# Variants of a 63-residue minibinder against a Deinococci antitoxin component

The target is a putative toxin-antitoxin system antitoxin component from Deinococci, possibly one domain of it.

Target sequence: MTATLHDPALESLALFGLHPRDTQEGIRYLLDGLPAEGWDRLLERLGVGERRLAWVVRIPPTTLHRRKQSGRFTPEESERLWRLARLVTHAAQVFRTPEGVARWFSRPNRALGGATPLEYARTPLGAEEVERVLERILDGGPA

Starting binder sequence: MTREERRQKRLMREILETIKELAKYEAPDDLMGIFEFFAEKYGLKKTEENREIAREYIKELFK

Modelled complex:
């Protein structure tokens, strides 16, 4: 079995213009740092302003300015961006429109104690919980 | 009723039961998106009649 691996972890890297053939290549891209071009694509997919996205991924505005100049995020920043991009990729499998994805991420959700998915995505633990909510939907339906 | 018609009715019922459970957490227009996802995934015909049935069902859940 050598079928192409398709999962949000690797597919989400397309937001940064990257198309890893396997997990090993994806890991290398993350360790090299993600291209800054992905920033605007995340803004568009989430329907939020730059200040809100910077807050979610915990990149100070002055740092963000420098990353746009250098063209690349650090590995640590890239992990946070990738984590959010993976959630976006998951959500896009359920909600077929960009507006649906954006709305879901910004709306309070009782499964998250009334917080928004964007708020939860600020930490690894919160992002895992958002992922669980999405996976429950993706795997749900008729038994 | 044909075998396919029975399957479609069963699928609709089961999808809407899942929608009802998710309504504890998700908003109406998000539930409509989830309905569309389940219809595609499980082979429920994506007709305007079925969409209207789902919209009315979801509307009733939030009255």
């Amino acid at each position: 079995m050598t079928a192409t691996l398709h999962d949000p972890a690797l597919e989400s890297l397309a937001l940064f213009g990257l198309h890893p053939r396997d997990t090993q290549e994806g890991i290398r891209y993350l360790l090299d740092g993600l291209p800054a071009e992905g920033w605007d694509r995340l803004l568009e997919r989430l329907g939020v302003g730059e200040r809100r996205l910077a807050w979610v991924v915990r990149i100070p505005p002055t740092t963000l300015h420098r990353r746009k100049q250098s063209g690349r995020f650090t590995p640590e920043e890239s992990e946070r961006l990738w984590r959010l991009a993976r959630l976006v990729t998951h959500a896009a499998q359920v909600f077929r429109t960009p507006e649906g994805v954006a709305r879901w991420f910004s709306r309070p959700n009782r499964a998250l104690g009334g917080a928004t998915p964007l708020e939860y995505a600020r930490t690894p633990l919160g992002a895992e919980e958002v992922e669980r909510v999405l996976e429950r939907i993706l795997d749900g339906g008729p038994a | 009723m044909t075998r396919e018609e029975r399957r479609q009715k069963r699928l609709m019922r089961e999808i809407l039961e899942t929608i009802k459970e998710l309504a504890k957490y998700e908003a109406p227009d998000d539930l409509m998106g989830i309905f569309e996802f389940f219809a595609e995934k499980y082979g429920l015909k994506k007709t305007e009649e079925n969409r209207e049935i789902a919209r009315e069902y979801i509307k009733e859940l939030f009255k």

Every structure and every outcome below is computed, reflecting predicted interface quality, and no experiment stands behind any of them.

## I34→V

The first incumbent was the starting design itself. The edit fell on I34, in the binder's second helix, where the side chain rested against F95 and I137 of the target. Valine is also greasy and branched, but one carbon shorter.

This variant was predicted to diminish binding by a large margin, and the starting design stayed the incumbent. The model did not place V34 reliably, so its contacts can't be read. One plausible reason is that the smaller side chain filled the space between F95 and I137 less well.

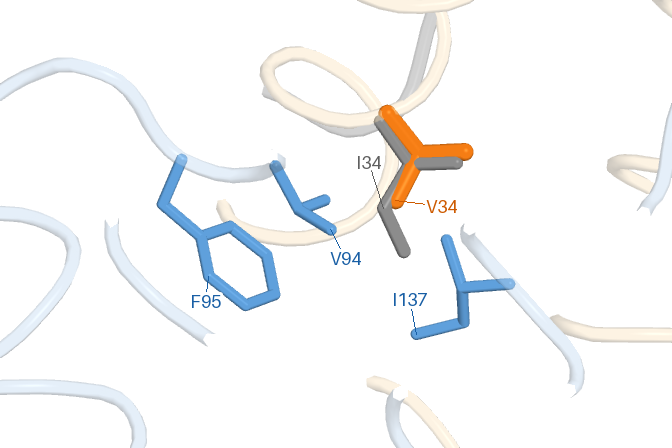
I34→V, with the old side chain in gray, the new one in orange and target residues V94, F95 and I137 in blue. Dashes in these pictures mark polar contacts in a single prediction; the discussion ignores those that don't recur across predictions.

## Y25→D + G33→E

Two binder positions changed together. Y25, near the end of the first helix, lay against the target's R110 and A111. G33, in the second helix, made only slight contact with the target's V94. Both edits introduced an acid.

Predicted affinity decreased sharply, and the incumbent was kept. With no dependable placement for either new side chain, the contacts don't explain the result, and the pair alone can't say which edit was responsible.

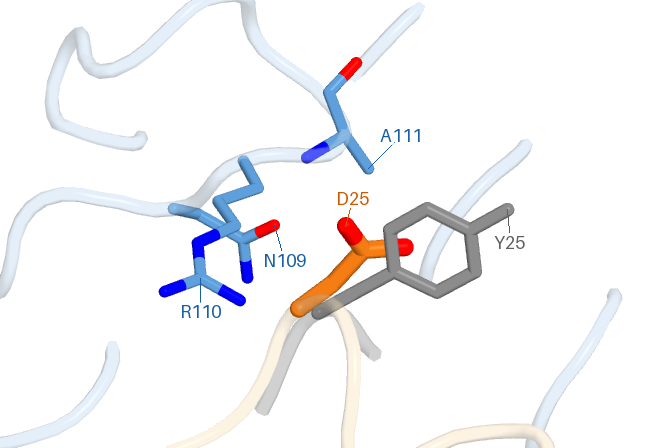
Y25→D, laid onto the earlier design's pose, with target residues N109, R110 and A111.

## Y25→D

Here the tyrosine edit stood alone, with G33 left as it was. Y25 again began in contact with the target's R110 and A111.

The single edit was enough for a large predicted loss of binding, so the starting design remained in place. D25 had no trustworthy position in the model. An acid might look attractive beside R110, but aspartate is small and has no aromatic ring, and losing that broad surface probably cost more than the charge could return.

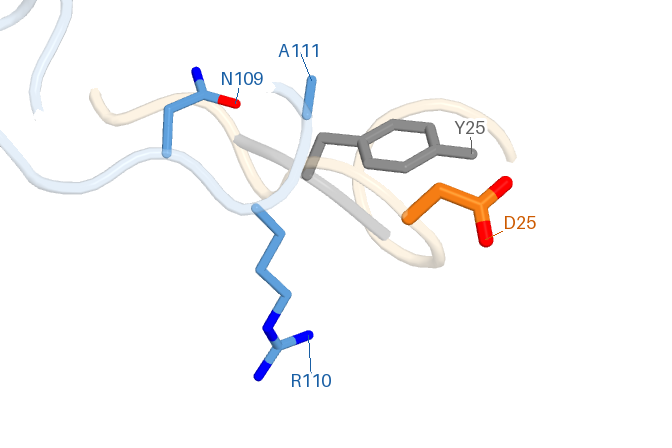
Y25→D alone, laid onto the earlier design's pose, with target residues N109, R110 and A111.

## E36→Q + F37→E

Both edits sat in the binder's second helix. E36 had no lasting contact with the target. Its neighbor F37 was buried against the target's Q93, V94 and L138.

Binding was predicted to be far weaker, and the incumbent didn't change. Neither new residue could be placed with confidence. A charged glutamate is a poor substitute for phenylalanine beside V94 and L138, which may be the reason, though the two edits were not separated.

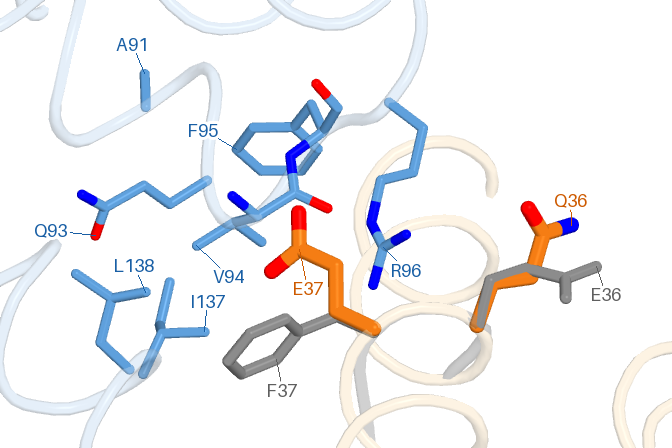
F37→E and E36→Q, laid onto the earlier design's pose, with target residues A91, Q93, V94, F95, R96, I137 and L138.

## D29→K

D29 opens the binder's second helix. It touched the target's R103 and formed salt bridges with both R103 and R107. The edit replaced its negative charge with a positive one.

The variant was predicted to diminish binding greatly and was not carried forward. K29 had no reliable pose, but the likely reason is simple: a lysine facing two arginines swaps attraction for repulsion.

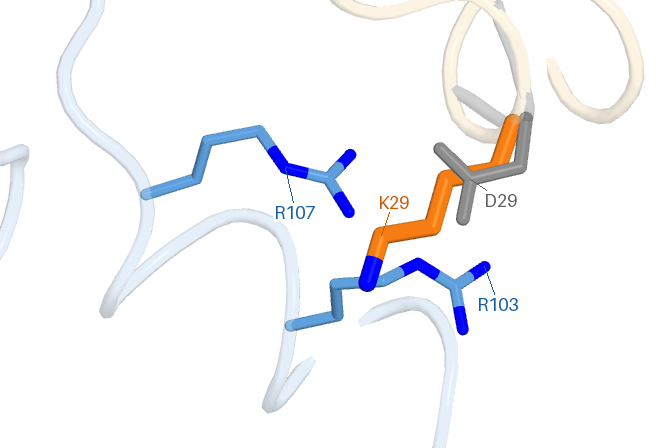
D29→K, laid onto the earlier design's pose, with target residues R103 and R107.

## F38→Y

F38, in the middle of the binder's second helix, lay against the target's I137, G140 and G141. Tyrosine keeps the aromatic ring and adds a hydroxyl group.

This edit was predicted to boost binding by a large margin, and the F38→Y design became the incumbent. Y38 kept all three contacts and gained a hydrogen bond to the backbone of I137. The hydroxyl probably satisfied a polar group on the target at no cost to the greasy contact.

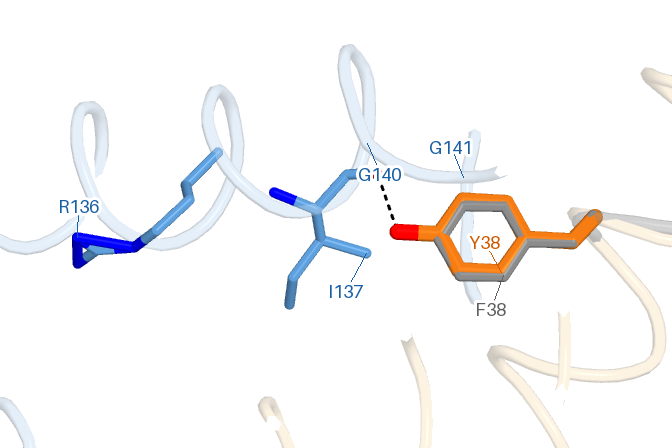
F38→Y, with target residues R136, I137, G140 and G141.

## Y38→F + E40→D

One edit returned position 38 to phenylalanine, removing the group that bonded to the target's I137 backbone. The other shortened E40, an acid in the same helix with no steady contact to the target.

Predicted affinity fell a long way, so the incumbent kept its Y38. F38 still touched I137, G140 and G141 but had lost the hydrogen bond. D40 gained a salt bridge with the target's R96, and the binder's K46 no longer sat close to that arginine, so two apparent improvements in charge did not make up the difference. The drop fits the earlier comparison of F38 with Y38, though the part played by E40→D is unknown.

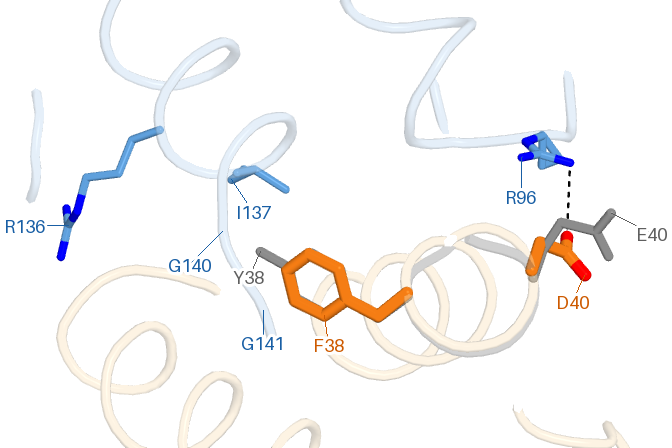
Y38→F and E40→D, with target residues R96, R136, I137, G140 and G141.

## G33→E + R51→I

G33 still made only a slight contact with the target's V94. R51, in the binder's third helix, had no steady contact with the target at all. The edits gave the first position a long acidic side chain and the second a greasy one.

Predicted affinity increased plainly, and this design, carrying both edits along with Y38, took over as the incumbent. E33 touched F95, hydrogen-bonded to T97 and to the backbone of R96, and formed a salt bridge with R103. I51 touched nothing on the target. The new interactions point to E33 as the likelier source of the gain, with its charge suiting an arginine-rich surface, but R51→I was never tested alone.

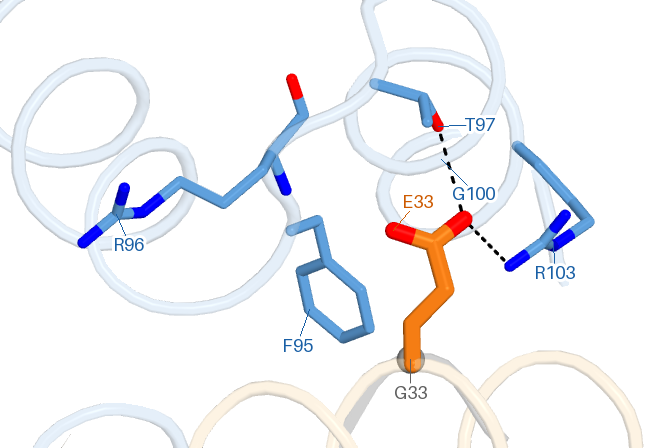
G33→E, with target residues F95, R96, T97, G100 and R103.

## D30→E

D30 touched the target's F95 and W104 and formed salt bridges with R103 and R107. Glutamate carries the same charge on a side chain one carbon longer.

The variant was predicted to bind less well, a plain loss rather than a large one, and the incumbent stood. E30 kept both salt bridges and also lay against R103 and R107, while the binder's E40 gained a salt bridge with R96. Yet neighboring D29 lost its salt bridges with R103 and R107. Perhaps the longer acid crowded D29 away from the arginines they had shared.

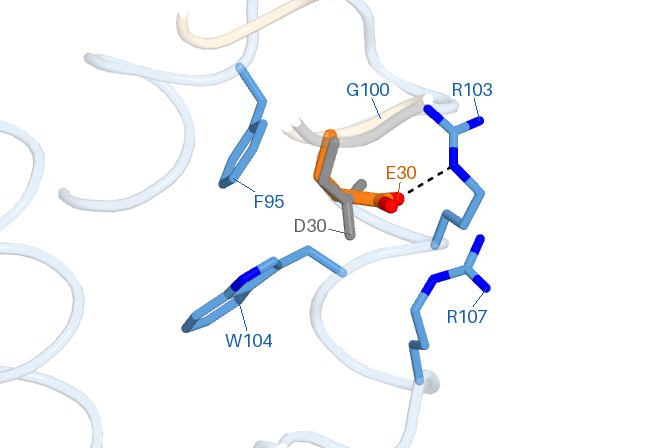
D30→E, with target residues F95, G100, R103, W104 and R107.

## T18→N + E33→Y

T18, in the binder's first helix, lay against the target's G140 and G141. E33 had its contact with F95, its hydrogen bonds to T97 and the R96 backbone, and its salt bridge with R103. The edits put asparagine at the first position and tyrosine at the second.

Predicted affinity decreased, and neither edit was kept. N18 gained a hydrogen bond to the backbone of G141 but no longer touched G140. Y33 reached F95, G100 and T97 without the salt bridge or the bond to the R96 backbone. E40 paired with R96, while D30 lost its salt bridge with R103. Loss of negative charge near R103 is a reasonable suspect, but this variant doesn't separate the two edits.

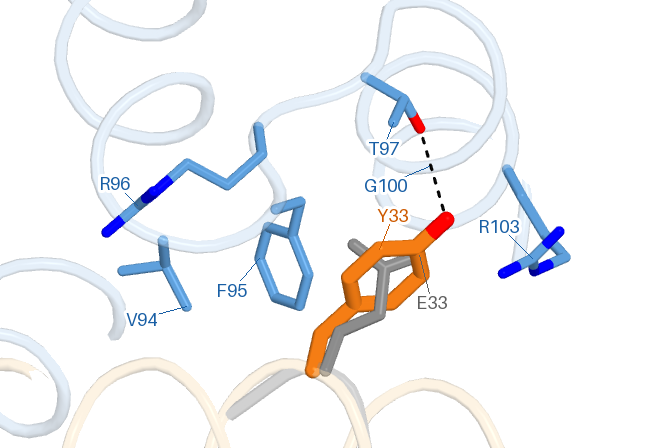
E33→Y, with target residues V94, F95, R96, T97, G100 and R103.

## I15→G + D30→K

I15, in the first helix, rested on the target's P142. D30 had its contacts with F95 and W104 and its salt bridges with R103 and R107. One edit removed a whole side chain, and the other reversed a charge.

Binding was predicted to be much weaker, leaving the incumbent untouched. Neither residue was placed dependably. A lysine near R103 and R107 would be expected to repel them, but the loss of I15 may have contributed too.

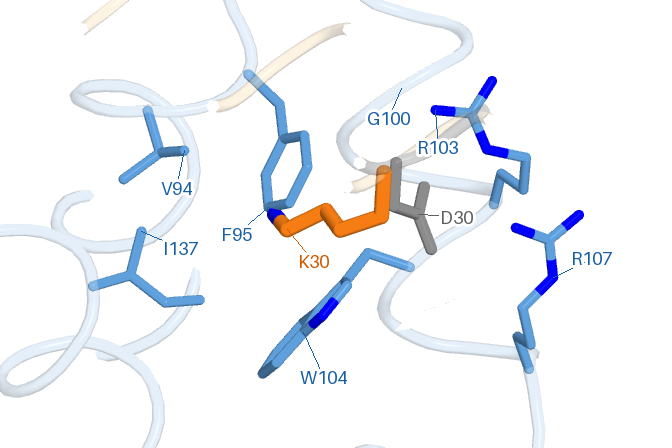
D30→K, laid onto the earlier design's pose, with target residues V94, F95, G100, R103, W104, R107 and I137.

## E26→L + Y38→Q

E26, in the loop between the binder's first two helices, hydrogen-bonded to the target's W104 and N109. Y38 held the I137 backbone and lay against I137, G140 and G141. Leucine gave up the polar group at position 26, and glutamine gave up the aromatic ring at 38.

A large predicted loss followed, and the incumbent was retained. The model gave no clear position for L26 or Q38. Each edit removed something the interface had been using, and nothing here divides the blame.

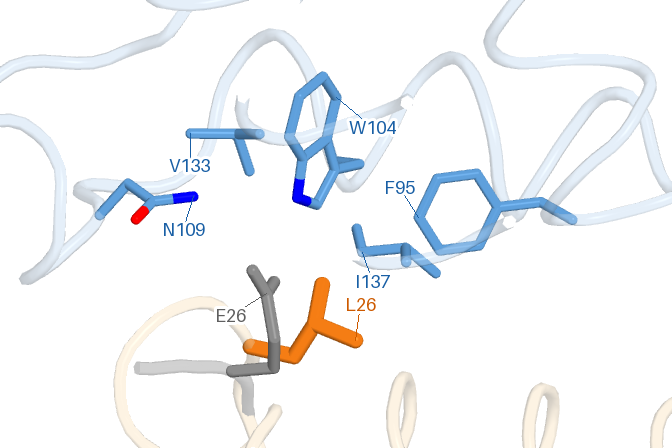
E26→L, with target residues F95, W104, N109, V133 and I137.

## I34→L

Position 34 came up again, this time with leucine, which has the same number of carbons as isoleucine but branches differently. I34 was in contact with the target's F95 and I137.

The variant was predicted to diminish binding, though not drastically, and I34 stayed. L34 touched the same two residues. Elsewhere, the binder's L22 lost its contact with I137 and F37 lost its contact with Q93, while E40 gained a salt bridge with R96. Since size was unchanged, side-chain shape may be what matters.

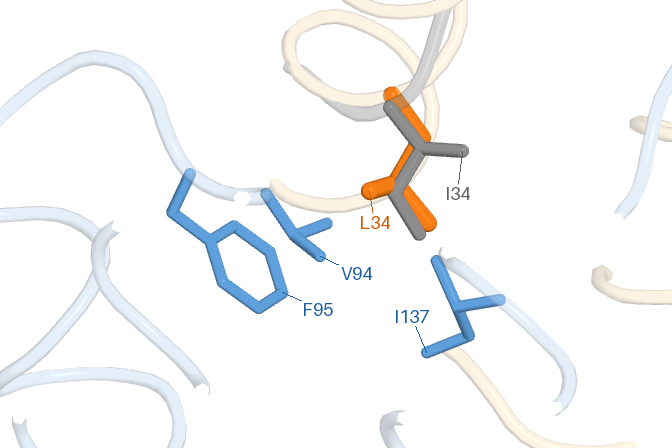
I34→L, with target residues V94, F95 and I137.

## Y25→D on the E33, Y38 and I51 background

The same tyrosine edit was now made in the newer incumbent, where Y25 touched the target's R136 as well as R110 and A111.

Again predicted affinity dropped severely, and Y25 was kept. D25 still had no dependable pose. The repeat suggests that the need for a large aromatic residue here doesn't depend on the changes made elsewhere.

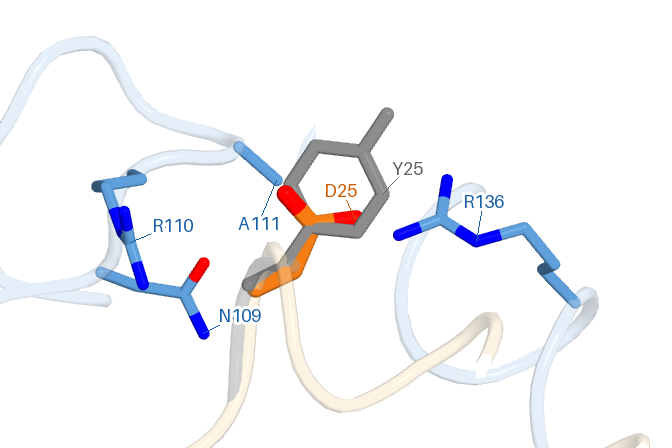
Y25→D, laid onto the earlier design's pose, with target residues N109, R110, A111 and R136.

## K24→Q + Y38→S

K24, in the first helix, used its own backbone to hydrogen-bond to the target's R110. Y38 still had its bond to the I137 backbone and its contacts with I137, G140 and G141. Serine retains a hydroxyl but is tiny.

Predicted binding was weaker, and the incumbent held. Q24 kept the backbone hydrogen bond, whereas S38 had no steady contact with the target. E40's new salt bridge with R96 did not compensate. Serine is probably too small to replace tyrosine, though K24→Q can't be fully excluded.

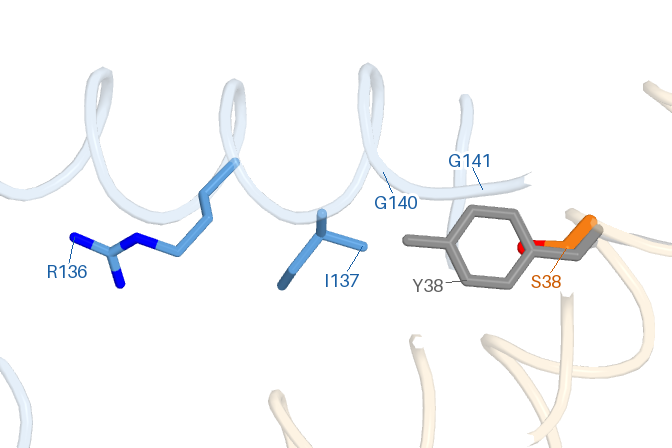
Y38→S, with target residues R136, I137, G140 and G141.

## E33→Y

This variant tested the tyrosine at position 33 without the T18 edit. E33 began with its contact to F95, its hydrogen bonds to T97 and the R96 backbone, and its salt bridge with R103.

The edit alone was predicted to diminish binding, and E33 remained. Y33 touched F95 and G100 and kept the hydrogen bond to T97, while I34 picked up a contact with V94. Missing were the salt bridge and the bond to the R96 backbone, so an acid's charge seems more useful here than an aromatic ring.

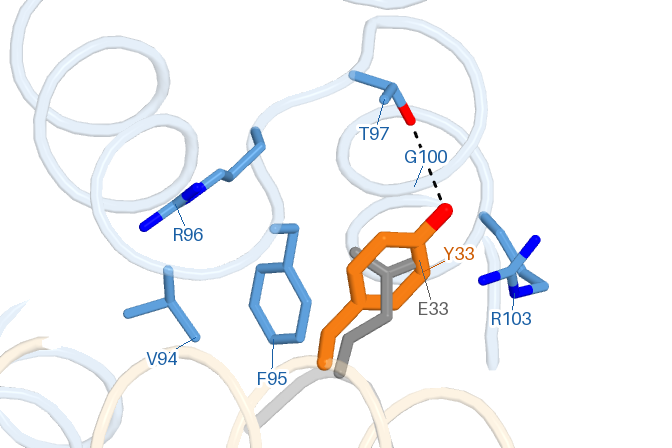
E33→Y, with target residues V94, F95, R96, T97, G100 and R103.

## The final design

The overall best is the starting design with G33→E, F38→Y and R51→I. Its predicted affinity is far higher than the starting design's.

Final binder sequence: MTREERRQKRLMREILETIKELAKYEAPDDLMEIFEFYAEKYGLKKTEENIEIAREYIKELFK

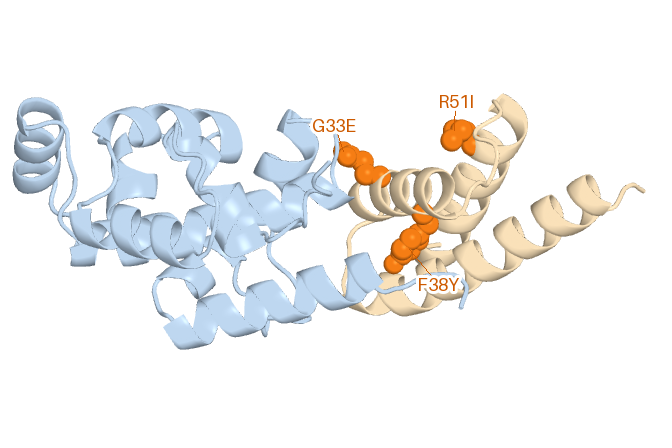
The whole final complex, with the target in pale blue, the binder in pale orange and the side chains that differ from the start as orange spheres.

## What this target wants from a binder

The predictions favor a second helix that is acidic where it meets the target's arginines and greasy or aromatic where it meets F95, V94, I137 and L138. At positions 29 and 30, aspartate suits R103 and R107. Lysine at 29 was predicted to be very costly, lysine at 30 was tried only alongside I15→G, and even glutamate at 30 fell short. Position 33 favors glutamate over tyrosine. Its advantage over glycine is likely but was seen only together with R51→I.

Position 38 favors tyrosine, which combines an aromatic surface with a hydrogen bond to the I137 backbone. Phenylalanine lacks the bond, and the glutamine and serine variants, each paired with another edit, also did worse. Position 34 favors isoleucine over both valine and leucine. Position 25 needs a large aromatic side chain rather than a small acid. F37 probably needs to stay greasy, though its only test included a second edit.

What to avoid is positive charge facing R103 and R107, and small or charged replacements where the binder's aromatic residues meet the target. A new salt bridge is also no guarantee: E40 paired with R96 in several variants that were still predicted to bind less well than the incumbent.